# An antibody Fv against the TGS domain of threonine–tRNA ligase

The starting design is an antibody Fv that sits on the TGS domain of Acidobacterium capsulatum threonine–tRNA ligase, mainly through CDR-H3, CDR-L1 and CDR-L2.

Target: KQIQVTLPDGTVKTFPAGTTPFQVAESISPRLAQAAVVARIQTTQPAAATVTAGSEADSKTASEAAMYSAADPGAPRLVDLSTPLEEDVQLALLT

Starting design: VH: EVQLVQSGAEVKKPGESLKISCKGSGYTFTNYYIGWVRQMPGKGLEWMGMIYPGSSVTYYSEKFKVQVTISADKSISTAYLQWSSLKASDTAMYYCARTFGFQSPLMLYWGQGTLVTVSS VL: DIVMTQTPLSLSVTPGQPASISCRSSQSLLLIYDINFLHWYLQKPGQSPQLLIYEASDRASGVPDRFSGSGSGTDFTLKISRVEAEDVGVYYCMQSYQTPPTFGQGTKVEIK

Predicted complex (target, then binder):
Amino acid sequence: KQIQVTLPDGTVKTFPAGTTPFQVAESISPRLAQAAVVARIQTTQPAAATVTAGSEADSKTASEAAMYSAADPGAPRLVDLSTPLEEDVQLALLT
Amino acid sequence: EVQLVQSGAEVKKPGESLKISCKGSGYTFTNYYIGWVRQMPGKGLEWMGMIYPGSSVTYYSEKFKVQVTISADKSISTAYLQWSSLKASDTAMYYCARTFGFQSPLMLYWGQGTLVTVSS
Amino acid sequence: DIVMTQTPLSLSVTPGQPASISCRSSQSLLLIYDINFLHWYLQKPGQSPQLLIYEASDRASGVPDRFSGSGSGTDFTLKISRVEAEDVGVYYCMQSYQTPPTFGQGTKVEIK
């Protein structure tokens, strides 16, 4: 129901699930809300979550392989400002 | 047009309870904080707290945390400020304000104020 | 809490002359995206406060361009290039950098 949004400076803000990057911008600043054009999000840290691929042990190796995969679910991606955020993300608002 | 309309002036005695209201219109009530600001006679502005009506999450200034309760009824787009036991020192003008944007603390639209007079 | 200090606390200005109000915060209000979380309000006699300047330098909708804000970090200034009768009231700076938001003491501007 609630999600945590981590900003580039490490600040964590809590929002209802479904909150958009535009609404996050509004929560920070009117200037930012007017200037932002797109958001970059990252829902998982593959390097930090490298244990997933090697749930069995080899977390460092899995992290490096994930880094080179185009299908990496934790890779940063660009979304428009109206995209609902449904899970915890790292978010950067791009102007 | 965004409007905040507050309930009328109150004259009360110490020890009485009071609940004043702030009705928002012209916007989606549940998407913005409503803040409350006190102004004692001849004094400056003091932020008391705010509520996000969409989730009822409420923040208080430490000074006011045990003195007042902030609430909202989203079915009638109304925020409230209430005291269980008024003191003479609660005599003041009380403003509600809607913030600039989604969950923003920047107050942009203000109600007309509610004068509360507490005297024995 | 962040303490906001305004100077002067009272200002008497001849119509048509400039006015300048200073606001100093007890800590920097500058954060990511180069945003200063410092705002200016005007409360005209008998009225609710109204937002004049947000984020140090941006005028709110409908605010005349004779009002300007400047400064960064801990030191901020509101200027009125030519004071008019309708500008009378109390001016407050306010920080929204952290909870609780706090106001300066106010600067009363009068026409002499």

All structures and outcomes here are computed predictions, not measurements. Numbering is sequential along each chain.

Heavy-chain F102 lies against target F15, T19, Q23 and E26, while heavy-chain F100 and L106 and light-chain Y54 gather around target P30. Light-chain E55, S57 and D58 engage target R31, and light-chain I32 and Y33 reach target L7, D9, L32 and L93.

## CDR-H3 and the edge of CDR-L2

Trial 1: What does heavy-chain P105T do in CDR-H3?

Prediction: Affinity is expected to stay about the same. Proline only grazes target S27 and threonine makes no lasting contact, so little seems to be at stake. The starting design remains the baseline.

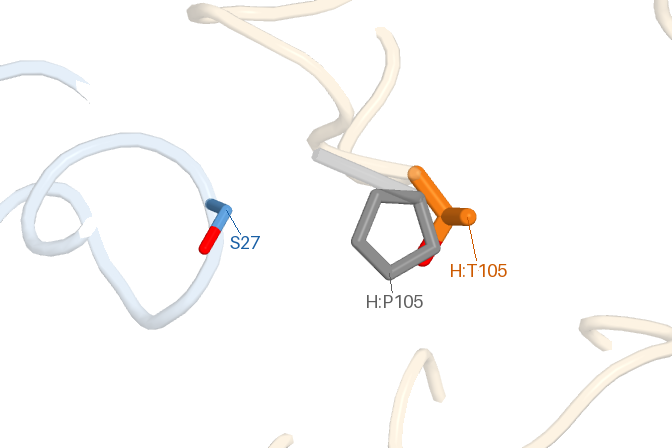
Heavy-chain P105T beside target S27, with the old side chain gray, the new one orange and target residues blue. These views use one predicted model apiece and draw its polar contacts as dashes; the text goes by what most predictions agree on, which may be fewer bonds.

Trial 2: How does heavy-chain F102T fare in the same loop?

Prediction: Predicted binding is weaker. Phenylalanine covers the patch around target F15, and its backbone hydrogen-bonds to target E26 and S27. With threonine, the complex cannot be modelled reliably. The short side chain probably cannot replace the ring's broad surface.

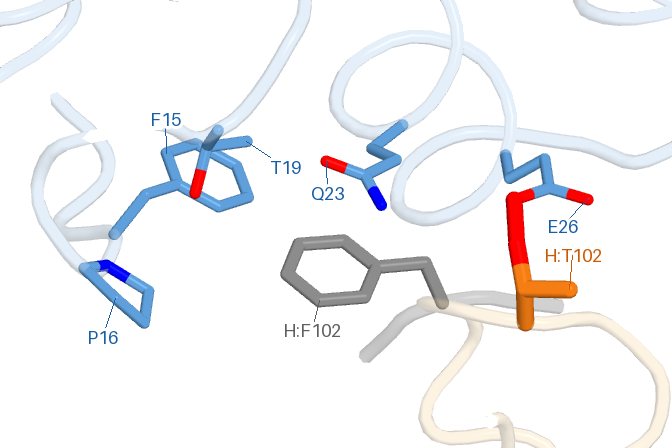
Heavy-chain F102T with target F15, T19, Q23 and E26.

Trial 3: What follows from light-chain S57Y in CDR-L2?

Prediction: The swap is predicted to be tolerated, without gain. Serine hydrogen-bonds to target R31 whereas tyrosine merely brushes it, suggesting that this bond is dispensable.

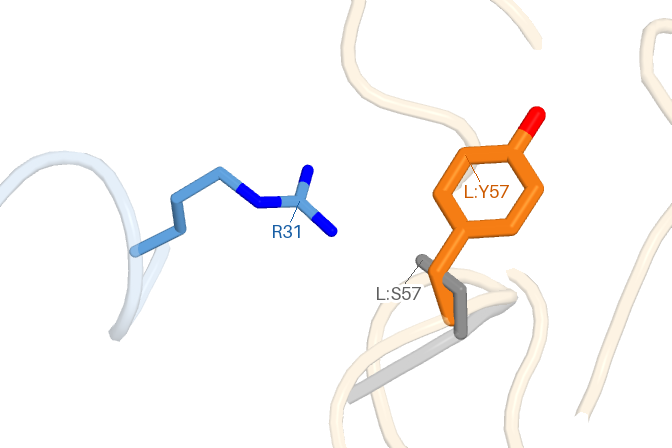
Light-chain S57Y with target R31.

Trial 4: What if heavy-chain F100K, Q103K and M107L arrive together?

Prediction: Predicted affinity hardly moves. Heavy-chain K100 still rests against target P30, and K103 keeps the contact with target F15 while adding a hydrogen bond to the target T14 backbone. Neither residue at heavy-chain 107 steadily touches the target. Individual effects could be small or could cancel.

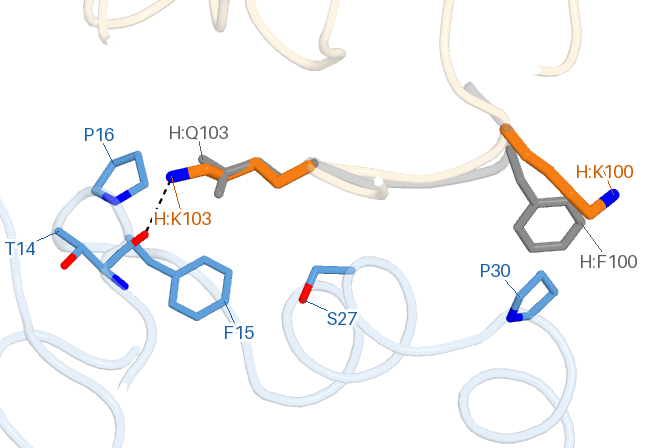
Heavy-chain Q103K and F100K with target T14, F15 and P30.

Trial 5: How does heavy-chain F102Y compare with the baseline?

Prediction: Predicted binding is similar. Tyrosine covers the same patch and hydrogen-bonds to target T19, but the backbone bond to target E26 disappears. Set beside threonine's result, this suggests that the aromatic ring is what matters.

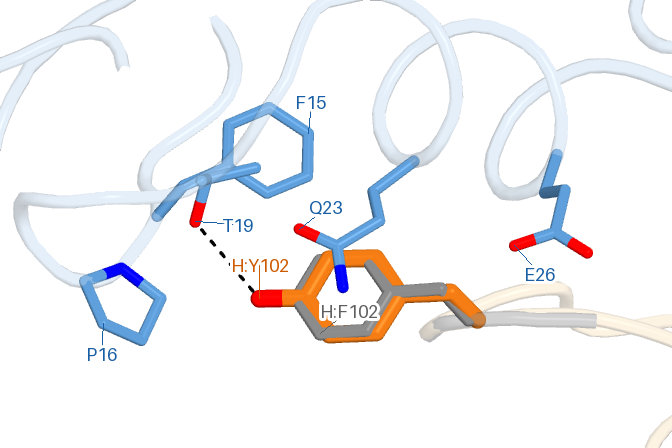
Heavy-chain F102Y with target F15, T19, Q23 and E26.

Trial 6: What is the effect of heavy-chain M107P?

Prediction: This swap is expected to leave affinity largely unchanged. Neither residue holds a target contact. Elsewhere, light-chain Y33 reaches target P8 and light-chain Y54 hydrogen-bonds to target Q34, while light-chain E55 leaves target P30. The baseline is still the starting design.

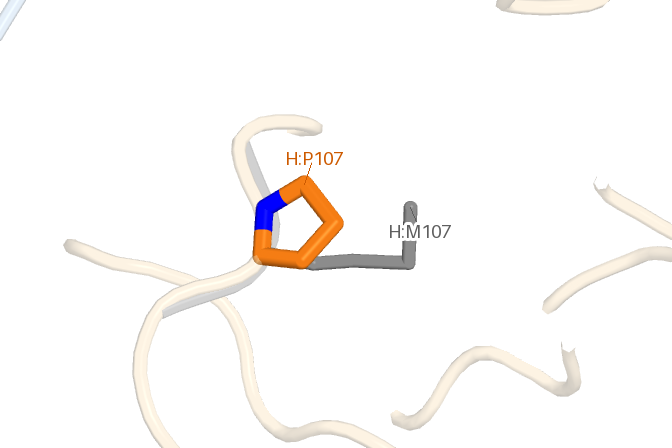
Heavy-chain M107P, with no target residue close enough to draw.

## The heavy-chain loops

Trial 7: What does heavy-chain V57E do in CDR-H2?

Prediction: It is expected to enhance affinity, and it joins the baseline. Neither valine nor glutamate steadily touches the target. Light-chain E55 loses contact with target P30, but that also happens in neutral trials, so the contacts do not explain the gain.

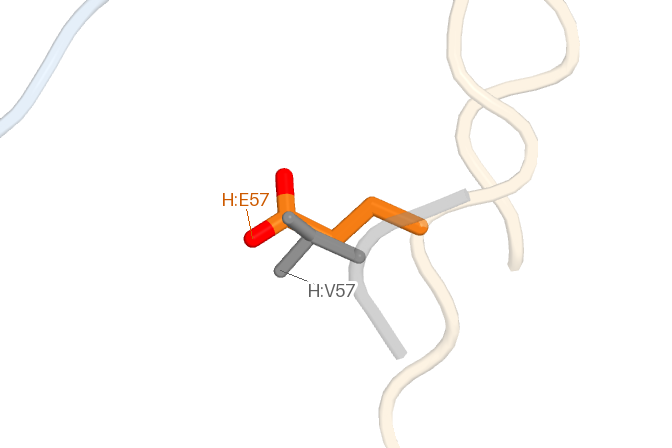
Heavy-chain V57E, with no target residue near enough to show.

Trial 8: How does heavy-chain G101Y fare in CDR-H3?

Prediction: The swap is predicted to be damaging. Glycine skims target E26, whereas tyrosine presses against target E26 and P30. Its neighbour, heavy-chain F102, loses its packing with target E26 and its backbone bonds to target E26 and S27. Glycine's small size or flexibility may be what lets the loop settle against this helix.

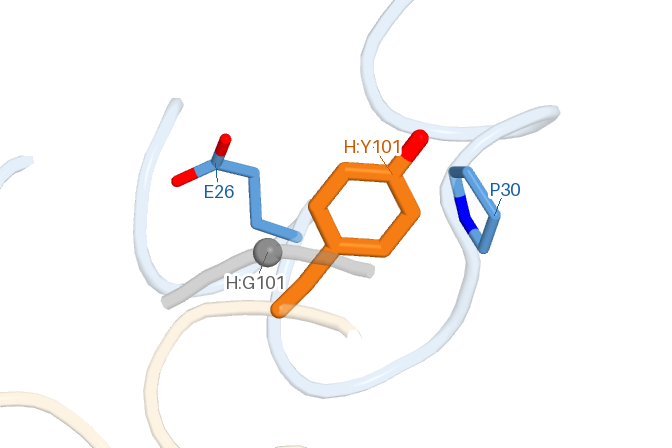
Heavy-chain G101Y with target E26 and P30.

Trial 9: What happens with heavy-chain Q103K alone?

Prediction: Predicted affinity is higher, and the swap is carried forward. Glutamine and lysine both lie against target F15, so the contacts offer no clear reason. The neutral result in trial 4 involves other swaps and a different baseline, either of which could mask a benefit.

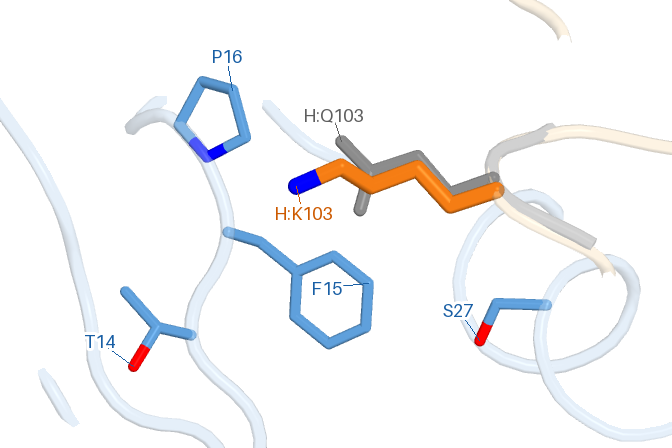
Heavy-chain Q103K with target T14, F15, P16 and S27.

## Around the target's helices

Trial 10: What does light-chain S57E bring to CDR-L2?

Prediction: It is expected to reduce affinity. Serine only grazes target R31 in this baseline, and glutamate forms a salt bridge with it, so the contacts alone do not explain the loss. Another acid beside light-chain E55 and D58 may cost more in repulsion and desolvation than the bridge returns.

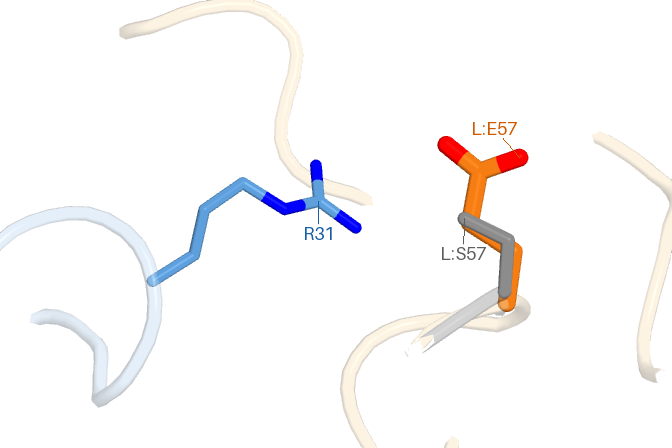
Light-chain S57E with target R31.

Trial 11: How does heavy-chain L108A in CDR-H3 compare?

Prediction: Predicted binding is slightly stronger, and alanine enters the baseline. Neither residue contacts the target steadily. However, heavy-chain K103 gains a hydrogen bond to the target T14 backbone and heavy-chain S104 meets target S27. Heavy-chain F100 leaves target E26 and A33, and F102 loses its backbone bond to target E26. The smaller side chain may let the loop reseat.

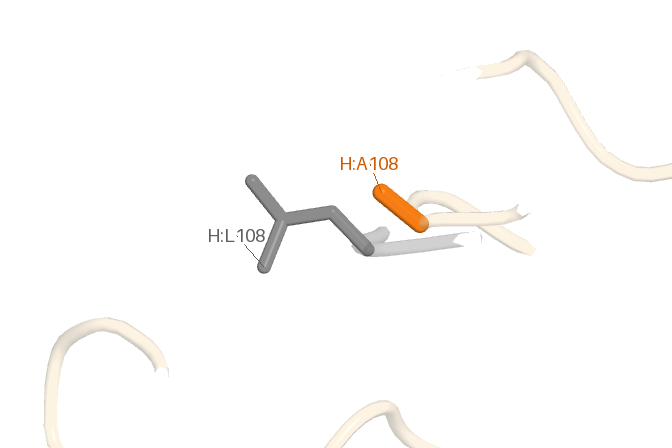
Heavy-chain L108A, with no target residue close enough to draw.

Trial 12: What comes of combining heavy-chain F102S, K103A and S104T?

Prediction: Predicted affinity is far lower. The baseline residues span target T14, F15, T19, Q23, E26 and S27, and the variant has no trustworthy placement. Losing the aromatic ring is a plausible contributor, given trial 2, but these swaps cannot be separated here.

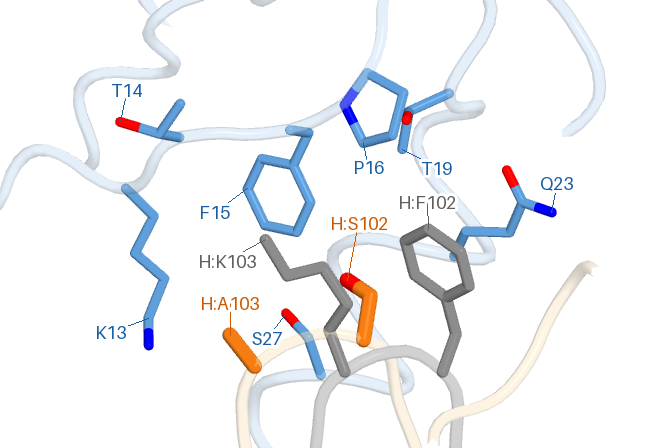
Heavy-chain F102S and K103A with target T14, F15, T19, Q23 and S27.

Trial 13: What about heavy-chain F100Y?

Prediction: It is predicted to be tolerated, leaving the baseline as it is. Both rings rest on target P30, as lysine does in trial 4. The site appears to accept various side chains that offer some nonpolar surface.

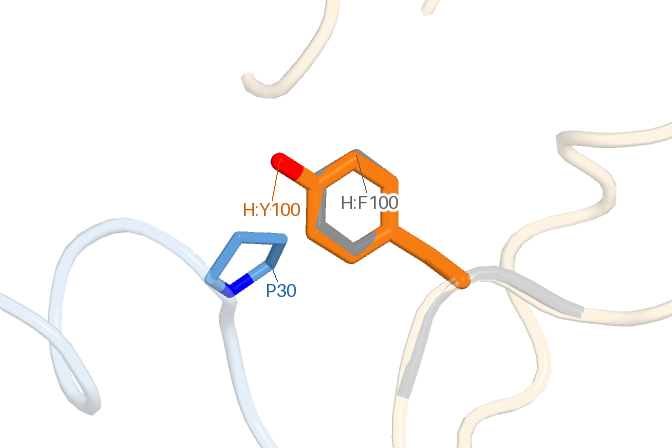
Heavy-chain F100Y with target P30.

## The light-chain loops

Trial 14: What does light-chain I32M do in CDR-L1?

Prediction: Little changes in predicted binding. Methionine retains isoleucine's contacts with target L7 and D9 and adds target P8. Either hydrophobic side chain seems adequate here, and isoleucine stays.

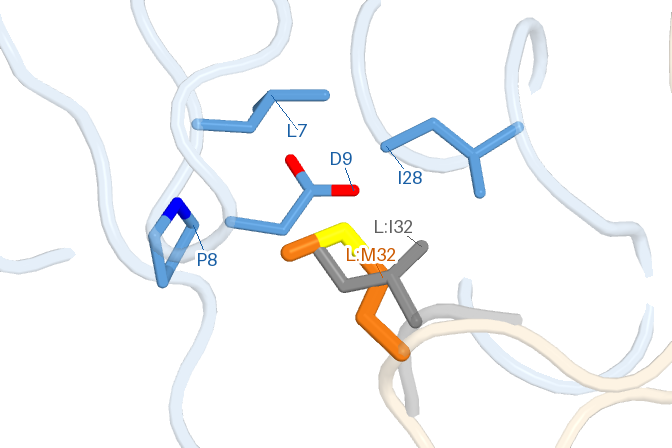
Light-chain I32M with target L7, P8, D9 and I28.

Trial 15: How does light-chain E55Y fare in CDR-L2?

Prediction: This swap is predicted to be severely damaging. Glutamate hydrogen-bonds to target S29 and holds target R31 through a salt bridge and hydrogen bonds involving the backbone. With tyrosine, no dependable bound arrangement emerges. A bulky, neutral ring probably cannot sustain that polar network.

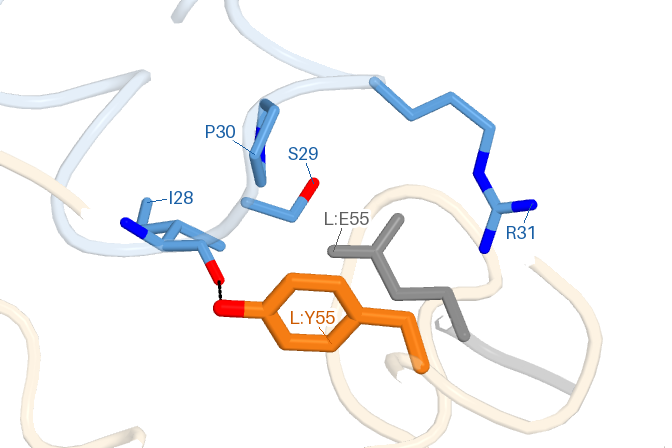
Light-chain E55Y with target I28, S29, P30 and R31.

Trial 16: What if light-chain N36D and F37M in CDR-L1 accompany P101L in CDR-L3?

Prediction: The combination is predicted to be advantageous and becomes the baseline. Methionine only brushes target I28, where phenylalanine sits snugly, and light-chain positions 36 and 101 have no lasting contact before or after. Light-chain I32 shifts from target L7 to P8. These changes leave the gain unexplained, and no single swap can take the credit.

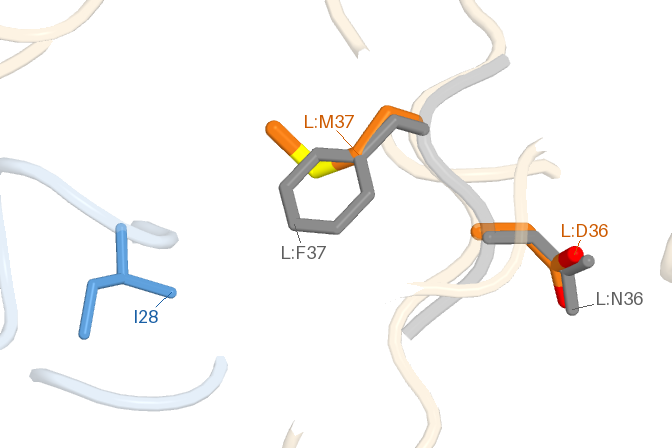
Light-chain F37M and N36D with target I28.

Trial 17: What follows from light-chain D34G in CDR-L1?

Prediction: Expected affinity is about level, and the swap is not kept. Aspartate's glancing contact with target R31 disappears, as does the hydrogen bond from light-chain E55 to that residue's backbone. The aspartate appears to contribute little.

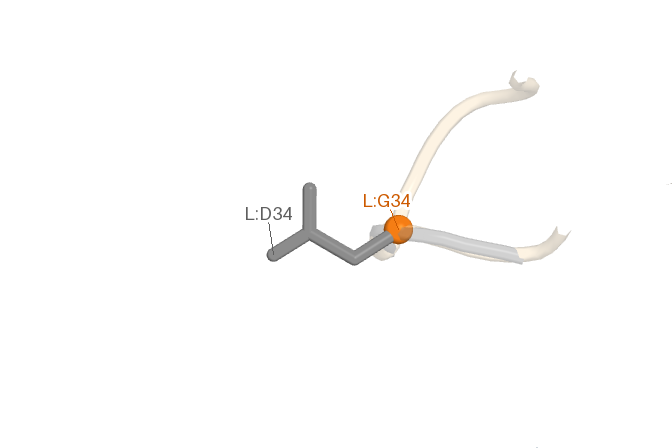
Light-chain D34G, with no target residue near enough to show.

Trial 18: What is the effect of light-chain E55N?

Prediction: Predicted binding is weaker. Asparagine keeps the hydrogen bond to target S29 but none of glutamate's interactions with target R31. Light-chain S57 also releases that arginine and heavy-chain L106 leaves target P30, although contacts with target P16 and L7 appear elsewhere. Together with tyrosine's result, this suggests that glutamate's charge and reach matter.

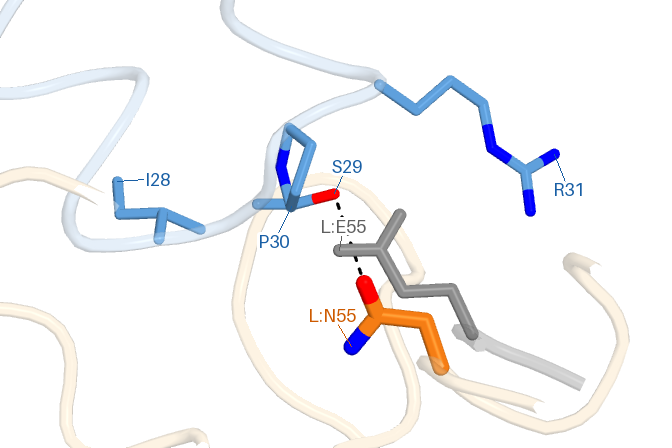
Light-chain E55N with target I28, S29, P30 and R31.

## The whole interface

The best design is the baseline from trial 16, carrying heavy-chain V57E, Q103K and L108A and light-chain N36D, F37M and P101L. Its predicted binding is far stronger than the starting design's, with moderate confidence in the modelled interface.

Final design: VH: EVQLVQSGAEVKKPGESLKISCKGSGYTFTNYYIGWVRQMPGKGLEWMGMIYPGSSETYYSEKFKVQVTISADKSISTAYLQWSSLKASDTAMYYCARTFGFKSPLMAYWGQGTLVTVSS VL: DIVMTQTPLSLSVTPGQPASISCRSSQSLLLIYDIDMLHWYLQKPGQSPQLLIYEASDRASGVPDRFSGSGSGTDFTLKISRVEAEDVGVYYCMQSYQTPLTFGQGTKVEIK

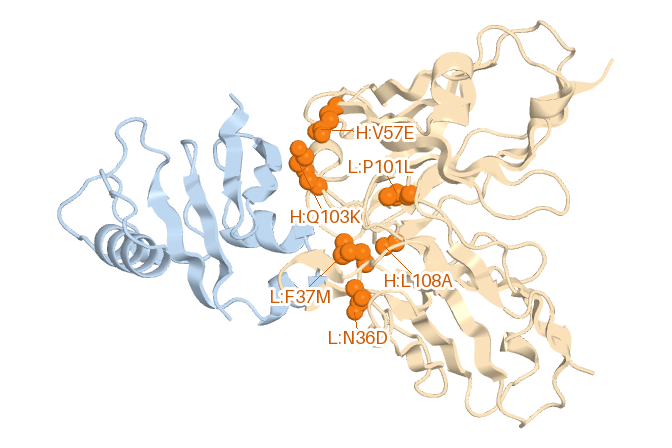
The final complex, with the target pale blue, the binder pale orange and side chains that differ from the start as orange spheres.

The predictions favor an aromatic ring at heavy-chain 102, covering target F15, T19, Q23 and E26, and glutamate at light-chain 55, engaging target S29 and R31. Beside the ring, they prefer glycine at heavy-chain 101 and lysine at 103. Nonpolar surface around target P30 and a hydrophobic residue at light-chain 32 complete the fit, with some latitude at light-chain 32 and heavy-chain 100. Positions without direct contact also matter, with glutamate favored at heavy-chain 57 and alanine slightly favored at 108.

The predictions argue against a small polar residue at heavy-chain 102, bulk at heavy-chain 101, a neutral replacement for light-chain E55, and an extra acid at light-chain 57, even one that forms a salt bridge.